Student: The target is a (2Fe-2S)-binding protein with this sequence: MNAVIQINSADAREYVRGDDGWFAIGSLDEVFGARACRGIDIEGVKIGLFRVDDEIHALDDICTHGAALLSDGEFEGHEVECPLHAGLVDVRTGRALAAPVSRDTRHHETRVEADVLFVRVQP

The starting design is a 72-residue minibinder: SERFVRMMKAILKTLMMWFKENPELGIKVEPNATLQIDVETGIVKLIDENGKAEEIPKSILEKFAKFLEENQ

Backbone model:
Amino acid sequence: MNAVIQINSADAREYVRGDDGWFAIGSLDEVFGARACRGIDIEGVKIGLFRVDDEIHALDDICTHGAALLSDGEFEGHEVECPLHAGLVDVRTGRALAAPVSRDTRHHETRVEADVLFVRVQP
Amino acid sequence: SERFVRMMKAILKTLMMWFKENPELGIKVEPNATLQIDVETGIVKLIDENGKAEEIPKSILEKFAKFLEENQ
């Protein structure tokens, strides 16, 4: 194992709110590529995007138990594991499935139109 | 291990977010900066896009560790 671990601070893409309150995120290939999950930032709200079969789900990305991003965790099926504390969340609903995560995660609305993902951030 | 590396990257991402949310710490995260830890020494460096490195003071890292404990 290398003794050095690093990350980059790439500028987040800035998303623009549509007149109907939906944010256009991008085409599915642009958003996910080969990944099943990804984090984005919409007007300061950290959002985790998760692909389950034909469905795309959006949650608050900040883990309700700790200051970590769910989209950085292990994601399999419809369950994501918080990378710092190993709590489990159902990405389809935001429901807390296993300790130490005990509070449900806020779920946001998604839709796909003409291969473009849209998100509407819940208050 | 792959799990350890993933966990360390998550910690570094949390640290970077913490710097941005707490500007009184005096650590400015410029665009395209790299945050790096040497896991054997614990030395953390913030490296700008030109390769100029700034070591993060241990006193700040100790504050961060306390922040993580409070968010368990």

Where do they meet?

Tutor: The binder's strand, with its flanking loops, pairs backbone to backbone with the target from Ala3 to Ser9. Its first helix lies across target Ile5 and Ile7 and reaches Ala67, Leu69, Pro83 and Leu84, forming salt bridges with the target's Asp72, Glu74 and Glu81. These structures and every effect on binding are computational predictions, not measurements.

Student: Binder Pro31 sits in a loop against target Asp11. What does Pro31 to Arg do?

Tutor: Predicted binding is essentially unchanged, so the starting sequence remains the working design. Arginine forms a salt bridge with Asp11, and neighbouring binder backbone gains hydrogen bonds to target Ser9. Competition from water may make these worth little.

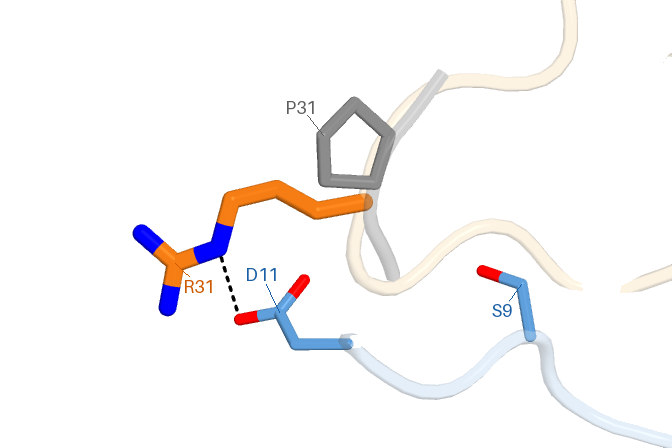
Pro31 to Arg near target Ser9 and Asp11, with the old side chain gray, the new one orange and target residues blue. The close-ups each come from a single predicted structure, whose polar contacts are dashed; the description keeps to bonds found in a majority of the models.

Student: What about Phe4 to Leu, in the first helix, where the ring rests on target Ile5?

Tutor: The designs come out about level. Leucine contacts target Met1 instead, perhaps trading one hydrophobic contact for a comparable one.

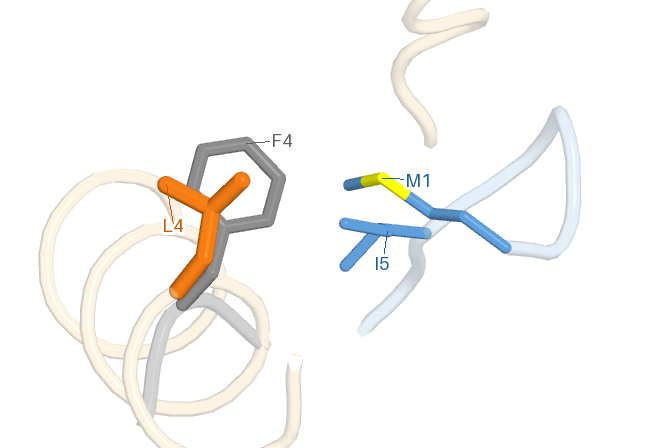
Phe4 to Leu, with target Met1 and Ile5.

Student: Met7, in the same helix, only grazes target Pro83. How does Met7 to Phe fare?

Tutor: Predicted affinity hardly moves. The ring settles against target Leu84, while binder Gln72 loses its backbone hydrogen bond to target His65. Extra bulk here seems to bring no net benefit.

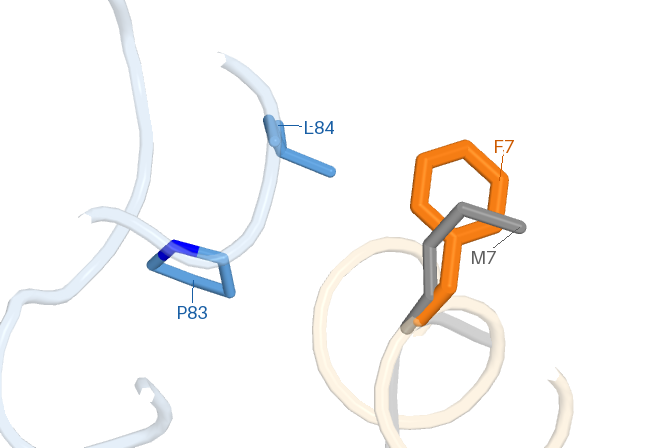
Met7 to Phe beside target Pro83 and Leu84.

Student: On the binder's strand, Gln36 touches target Val4 and Gln6 and hydrogen-bonds to the latter. What happens with Gln36 to Val?

Tutor: Predicted binding is reduced, and the mutation is dropped. No reliable bound arrangement emerges, so there are no new contacts to explain why. Valine usually suits strands, which makes poor strand propensity an unlikely cause.

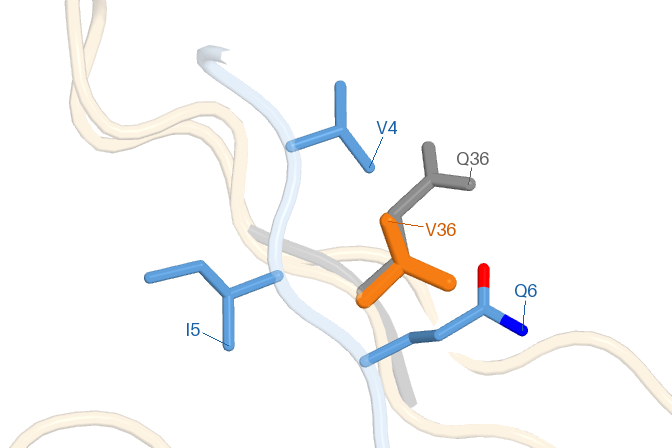
Gln36 to Val, with target Val4, Ile5 and Gln6.

Student: And Phe67 to Tyr, where the binder's second helix meets target Ala67?

Tutor: It scores about the same. Tyrosine keeps that contact, and its added hydroxyl appears to find no partner on the target.

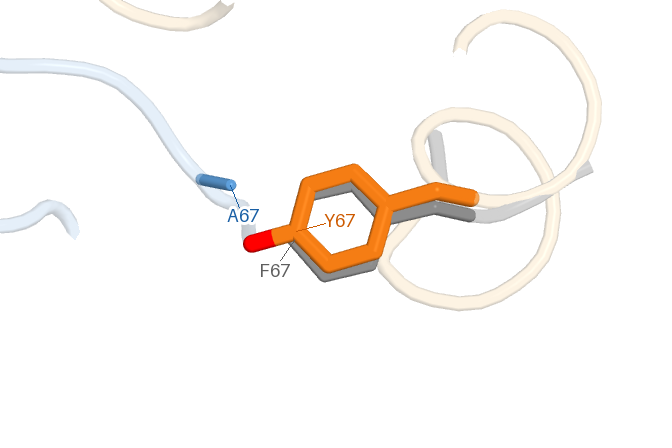
Binder Phe67 to Tyr beside target Ala67.

Student: The backbone of binder Leu35 pairs with target Ile7. What does Leu35 to His do?

Tutor: It is expected to reduce affinity, so leucine stays. The binder can no longer be placed with confidence. Histidine offers the same backbone groups, so one possibility is that its polar ring disturbs the hydrophobic packing that holds the strand in position.

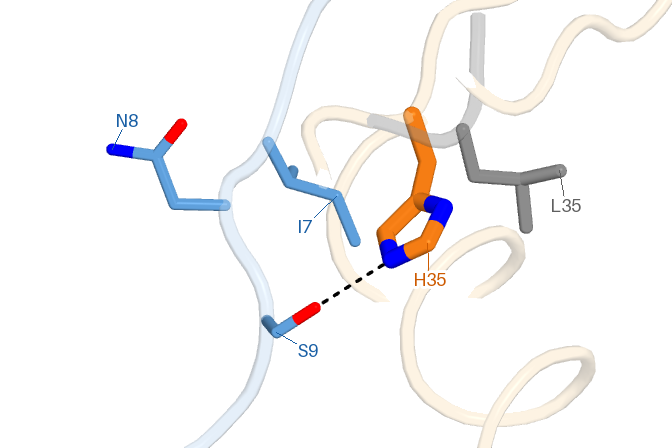
Leu35 to His, with target Ile7, Asn8 and Ser9.

Student: Glu30 to Lys reverses a charge in a binder loop that just brushes target Ser9. Does it matter?

Tutor: Very little, by the prediction. Lysine stays equally peripheral, which probably explains why either charge serves. Binder Asn32 and Ala33 gain backbone hydrogen bonds to target Asn8, without evident benefit.

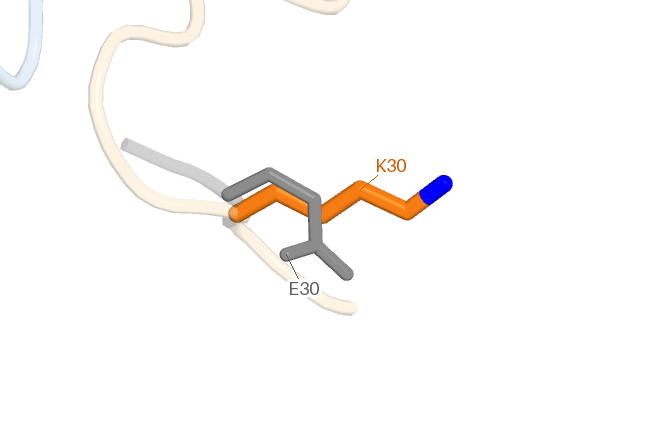
Glu30 to Lys, with no target residue near enough to be drawn.

Student: Binder Ile37 both pairs with target Ile5 and packs against it. What about Ile37 to Leu?

Tutor: Predicted binding is about unchanged. Leucine loses the packing but keeps the backbone hydrogen bond, and the binder's loop gains bonds to target Ser9. Strand pairing may matter more here than exact side-chain shape.

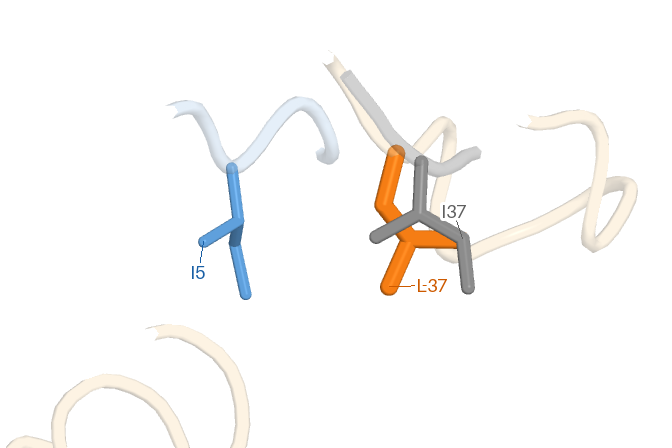
Ile37 to Leu beside target Ile5.

Student: Next along the strand, Asp38 has only slight contact with target Ala3 and Val4. How does Asp38 to Leu compare?

Tutor: It roughly ties with the working design. Leucine engages those residues no more closely, so its hydrophobic surface probably goes unused. Added hydrogen bonds from the binder's loop to target Asn8 and Ser9 make no apparent difference.

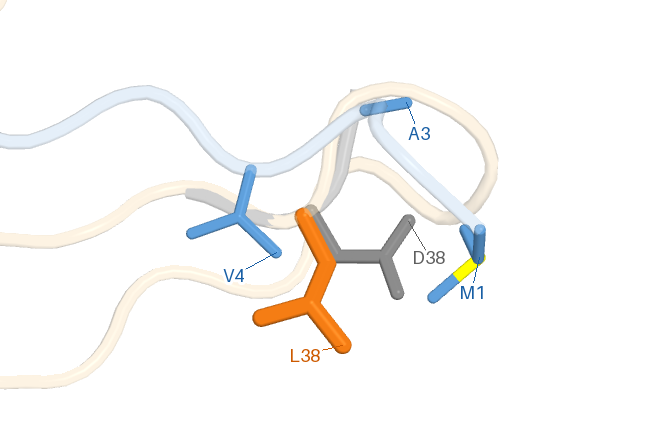
Asp38 to Leu, with target Met1, Ala3 and Val4.

Student: Back at the glutamine that contacts target Val4 and Gln6, what does Gln36 to Ser do?

Tutor: Predicted affinity stays much the same. Serine still touches Gln6 but gives up the hydrogen bond and the Val4 contact. Those therefore look dispensable, and losing them is unlikely to explain the valine result.

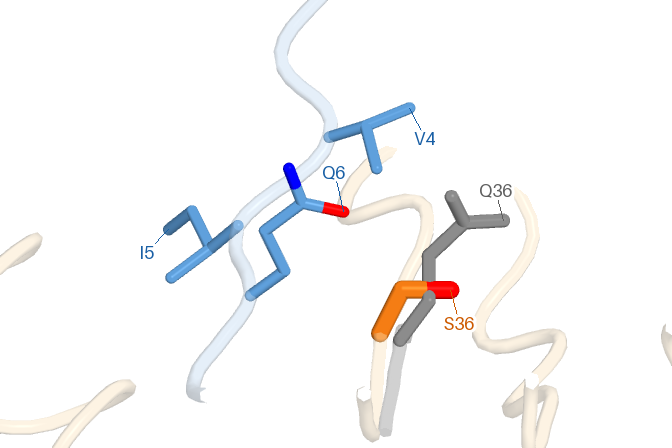
Gln36 to Ser, with target Val4, Ile5 and Gln6.

Student: Binder Glu40, in the loop after the strand, lies against target Ala3. What about Glu40 to Met?

Tutor: It comes out neither ahead nor behind. Methionine only skims Ala3, suggesting that close contact here contributes little.

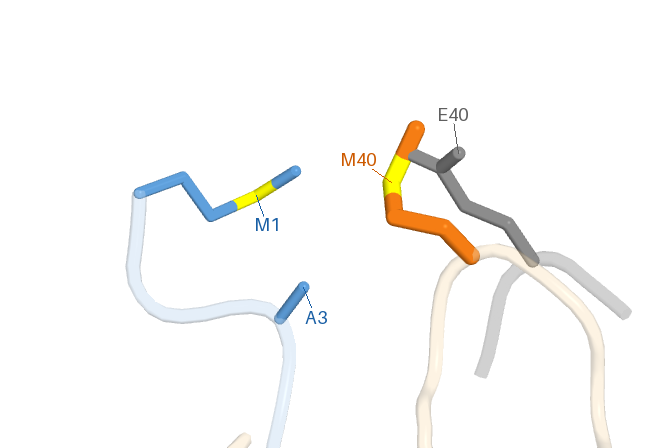
Glu40 to Met near target Met1 and Ala3.

Student: Binder Asn32 makes a backbone-to-backbone hydrogen bond with target Ser9. What follows from Asn32 to Asp?

Tutor: There is no clear change in predicted binding. Aspartate hydrogen-bonds to target Asn8, and its backbone bonds to Ser9. Its loop neighbours gain bonds too, while binder Gln72 loses its bond to target His65. The loop seems to have several arrangements of similar value.

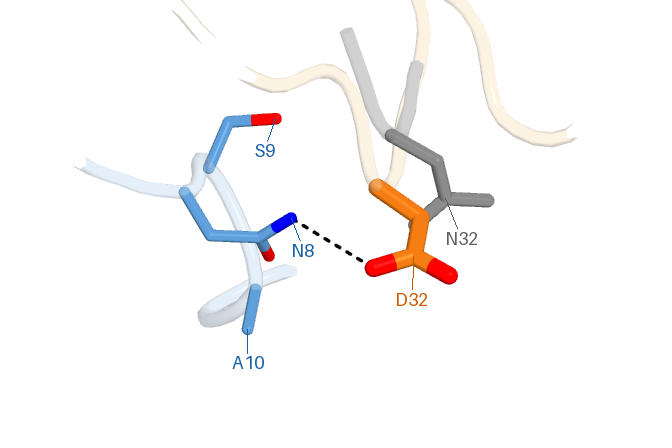
Asn32 to Asp, with target Asn8, Ser9 and Ala10.

Student: Met8 to Glu puts a charge where the first helix touches target Ile5. How does that design do?

Tutor: About as well as the working design, by the score. Glutamate still rests on Ile5, possibly using its methylene groups while the carboxylate stays in water.

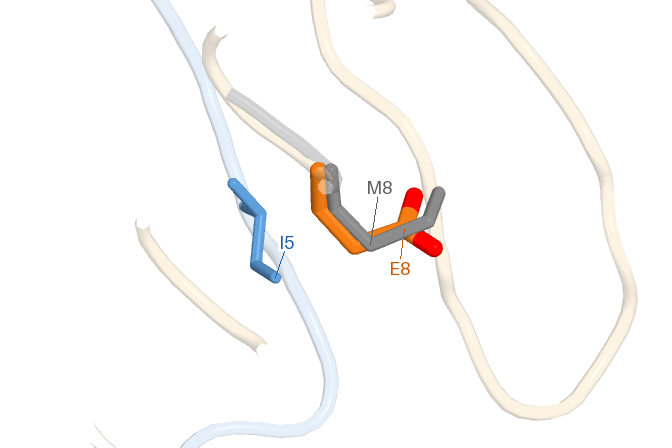
Met8 to Glu beside target Ile5.

Student: Ser1, at the binder's tip, has no consistent contact with the target. What does Ser1 to Ile do?

Tutor: It comes out behind in the prediction and is not kept. The modelled complex becomes uncertain, and the contacts offer no explanation.

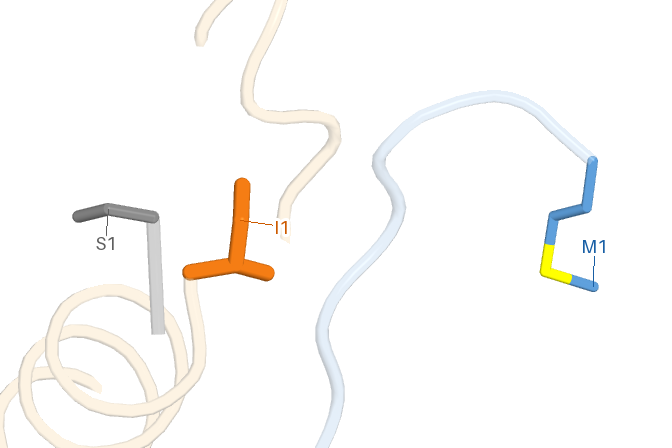
Ser1 to Ile, with target Met1.

Student: And Glu40 to Tyr, replacing the glutamate that lies against target Ala3?

Tutor: Predicted affinity is similar, so the working design is still the starting sequence. Like methionine, tyrosine hardly reaches Ala3. There seems to be no pocket here for a large side chain.

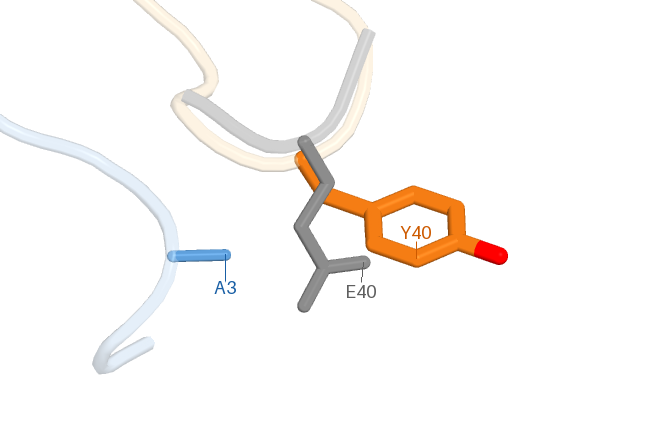
Glu40 to Tyr near target Ala3.

Student: Thr14, in the first helix, touches target Ala67 and hydrogen-bonds to its backbone. What happens with Thr14 to Val?

Tutor: Predicted binding is greatly improved, and this becomes the working design. Valine gives up the hydrogen bond but contacts both target Ala67 and Ala68. It has nearly threonine's shape, with a methyl replacing the hydroxyl. The likely reason is that this small nonpolar patch suits a methyl better: burying a hydroxyl means stripping away water, a cost its hydrogen bond may not repay.

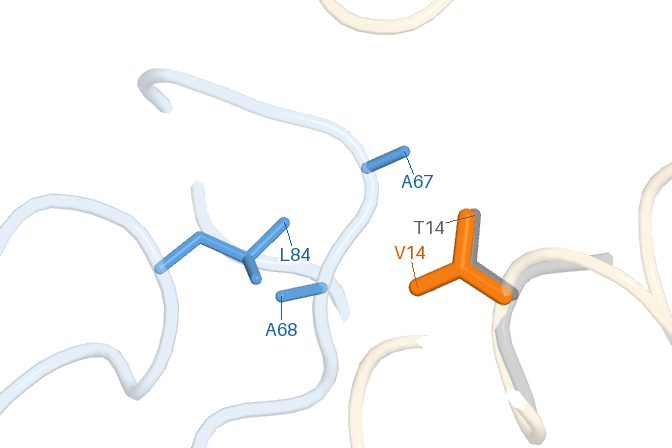
Thr14 to Val, with target Ala67, Ala68 and Leu84.

Student: With Val14 in place, what about Asp38 to Val, at the fringe of target Ala3 and Val4?

Tutor: Predicted binding is effectively unchanged, and aspartate stays. Valine remains at the fringe, binder Glu40 loses contact with Ala3, and binder Asn32 rearranges its bond to target Ser9. As with leucine, there is apparently little here for a hydrophobic group to cover.

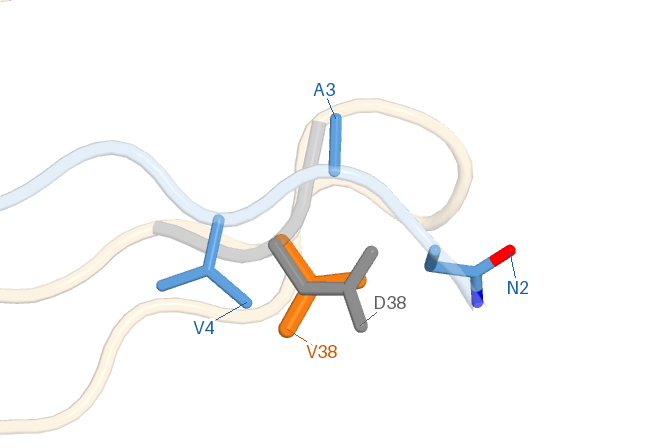
Asp38 to Val, with target Asn2, Ala3 and Val4.

Student: In the working design, Lys13 of the first helix lies against target Ile7, Leu69 and Asp72, with a salt bridge to Asp72. What does Lys13 to Arg do?

Tutor: It is expected to enhance affinity and is carried forward with Val14. Arginine has the same partners and keeps the salt bridge, so the contacts alone don't explain the gain. Its broad, flat guanidinium group may fit that partly nonpolar surface better.

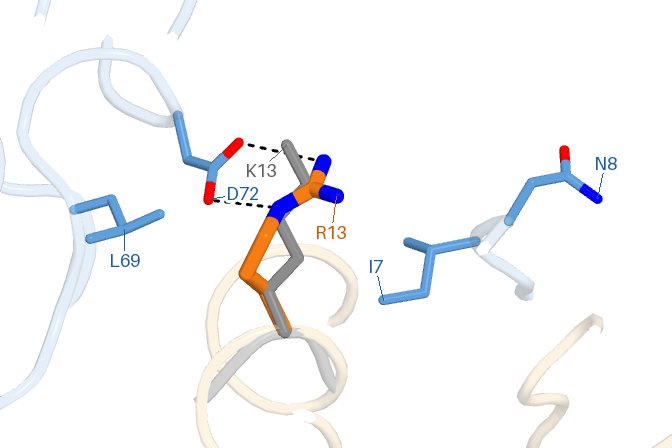
Lys13 to Arg, with target Ile7, Asn8, Leu69 and Asp72.

Student: A turn along that helix, Met16 touches target Ile7 and Ser9. How does Met16 to Glu fare?

Tutor: Predicted affinity is higher, and the mutation joins the working design. Glutamate leaves Ile7, contacts target Ser9 and Ala10, and hydrogen-bonds to the Ala10 backbone. A carboxylate is a good acceptor for a backbone NH, so it may anchor this target loop. The gain comes even though binder Arg13 loses its salt bridge to target Asp72, and binder Thr34 its hydrogen bond to target Asn8.

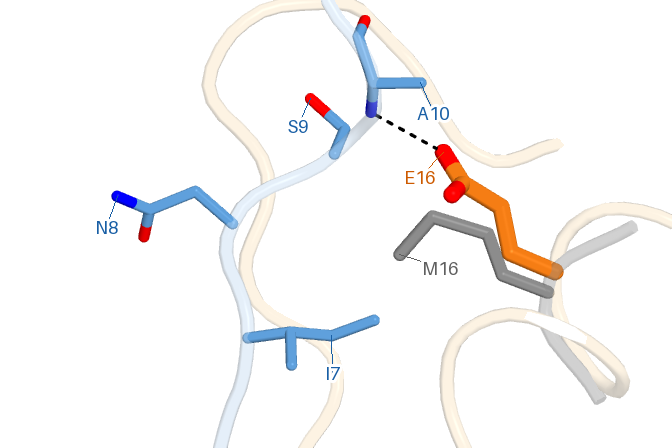
Met16 to Glu, with target Ile7, Asn8, Ser9 and Ala10.

Student: Which design is best overall?

Tutor: The one combining Thr14 to Val, Lys13 to Arg and Met16 to Glu. It is far superior to the start by the score, and its interface is confidently predicted. Its sequence is: SERFVRMMKAILRVLEMWFKENPELGIKVEPNATLQIDVETGIVKLIDENGKAEEIPKSILEKFAKFLEENQ

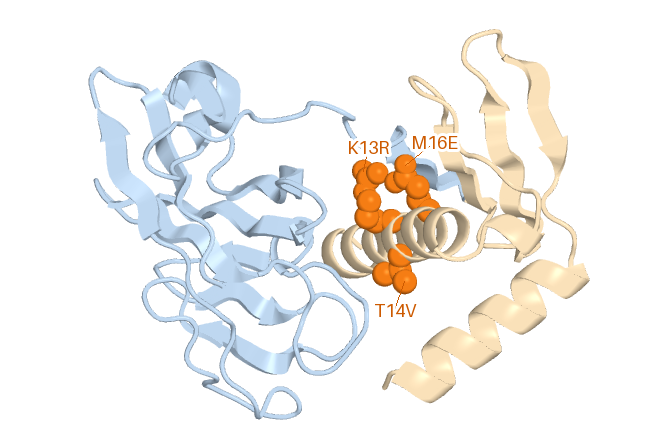
The whole final complex, with the target pale blue, the binder pale orange and side chains that differ from the start as orange spheres.

Student: So what does this target want from a binder?

Tutor: The predictions favor a paired strand alongside a closely fitted helix. Binder Ala33, Leu35, Ile37 and Val39 make backbone bonds to target Ser9, Ile7, Ile5 and Ala3, respectively. On the helix, Leu12 covers target Ile5 and Ile7, Ala10 and Ile11 meet target Pro83 and Leu84, Met17 meets target Lys46 and Leu69, and Arg3 pairs with target Glu74 and Glu81, though no mutation tests those helix positions.

The predicted gains cluster in the middle of that helix. Position 14 favors a small nonpolar side chain against target Ala67 and Ala68. Position 13 favors arginine, which ends up lying on target Ile7 and Leu69 and bonding to the backbone of target Asn8. Position 16 favors glutamate, within hydrogen-bonding reach of the target's Ala10 backbone.

The predictions argue against histidine at binder position 35 and, for unclear reasons, valine at 36 and isoleucine at 1. They give little reward for hydrophobic side chains at 38 and 40, or for extra polar contacts from the loop at 30 to 32.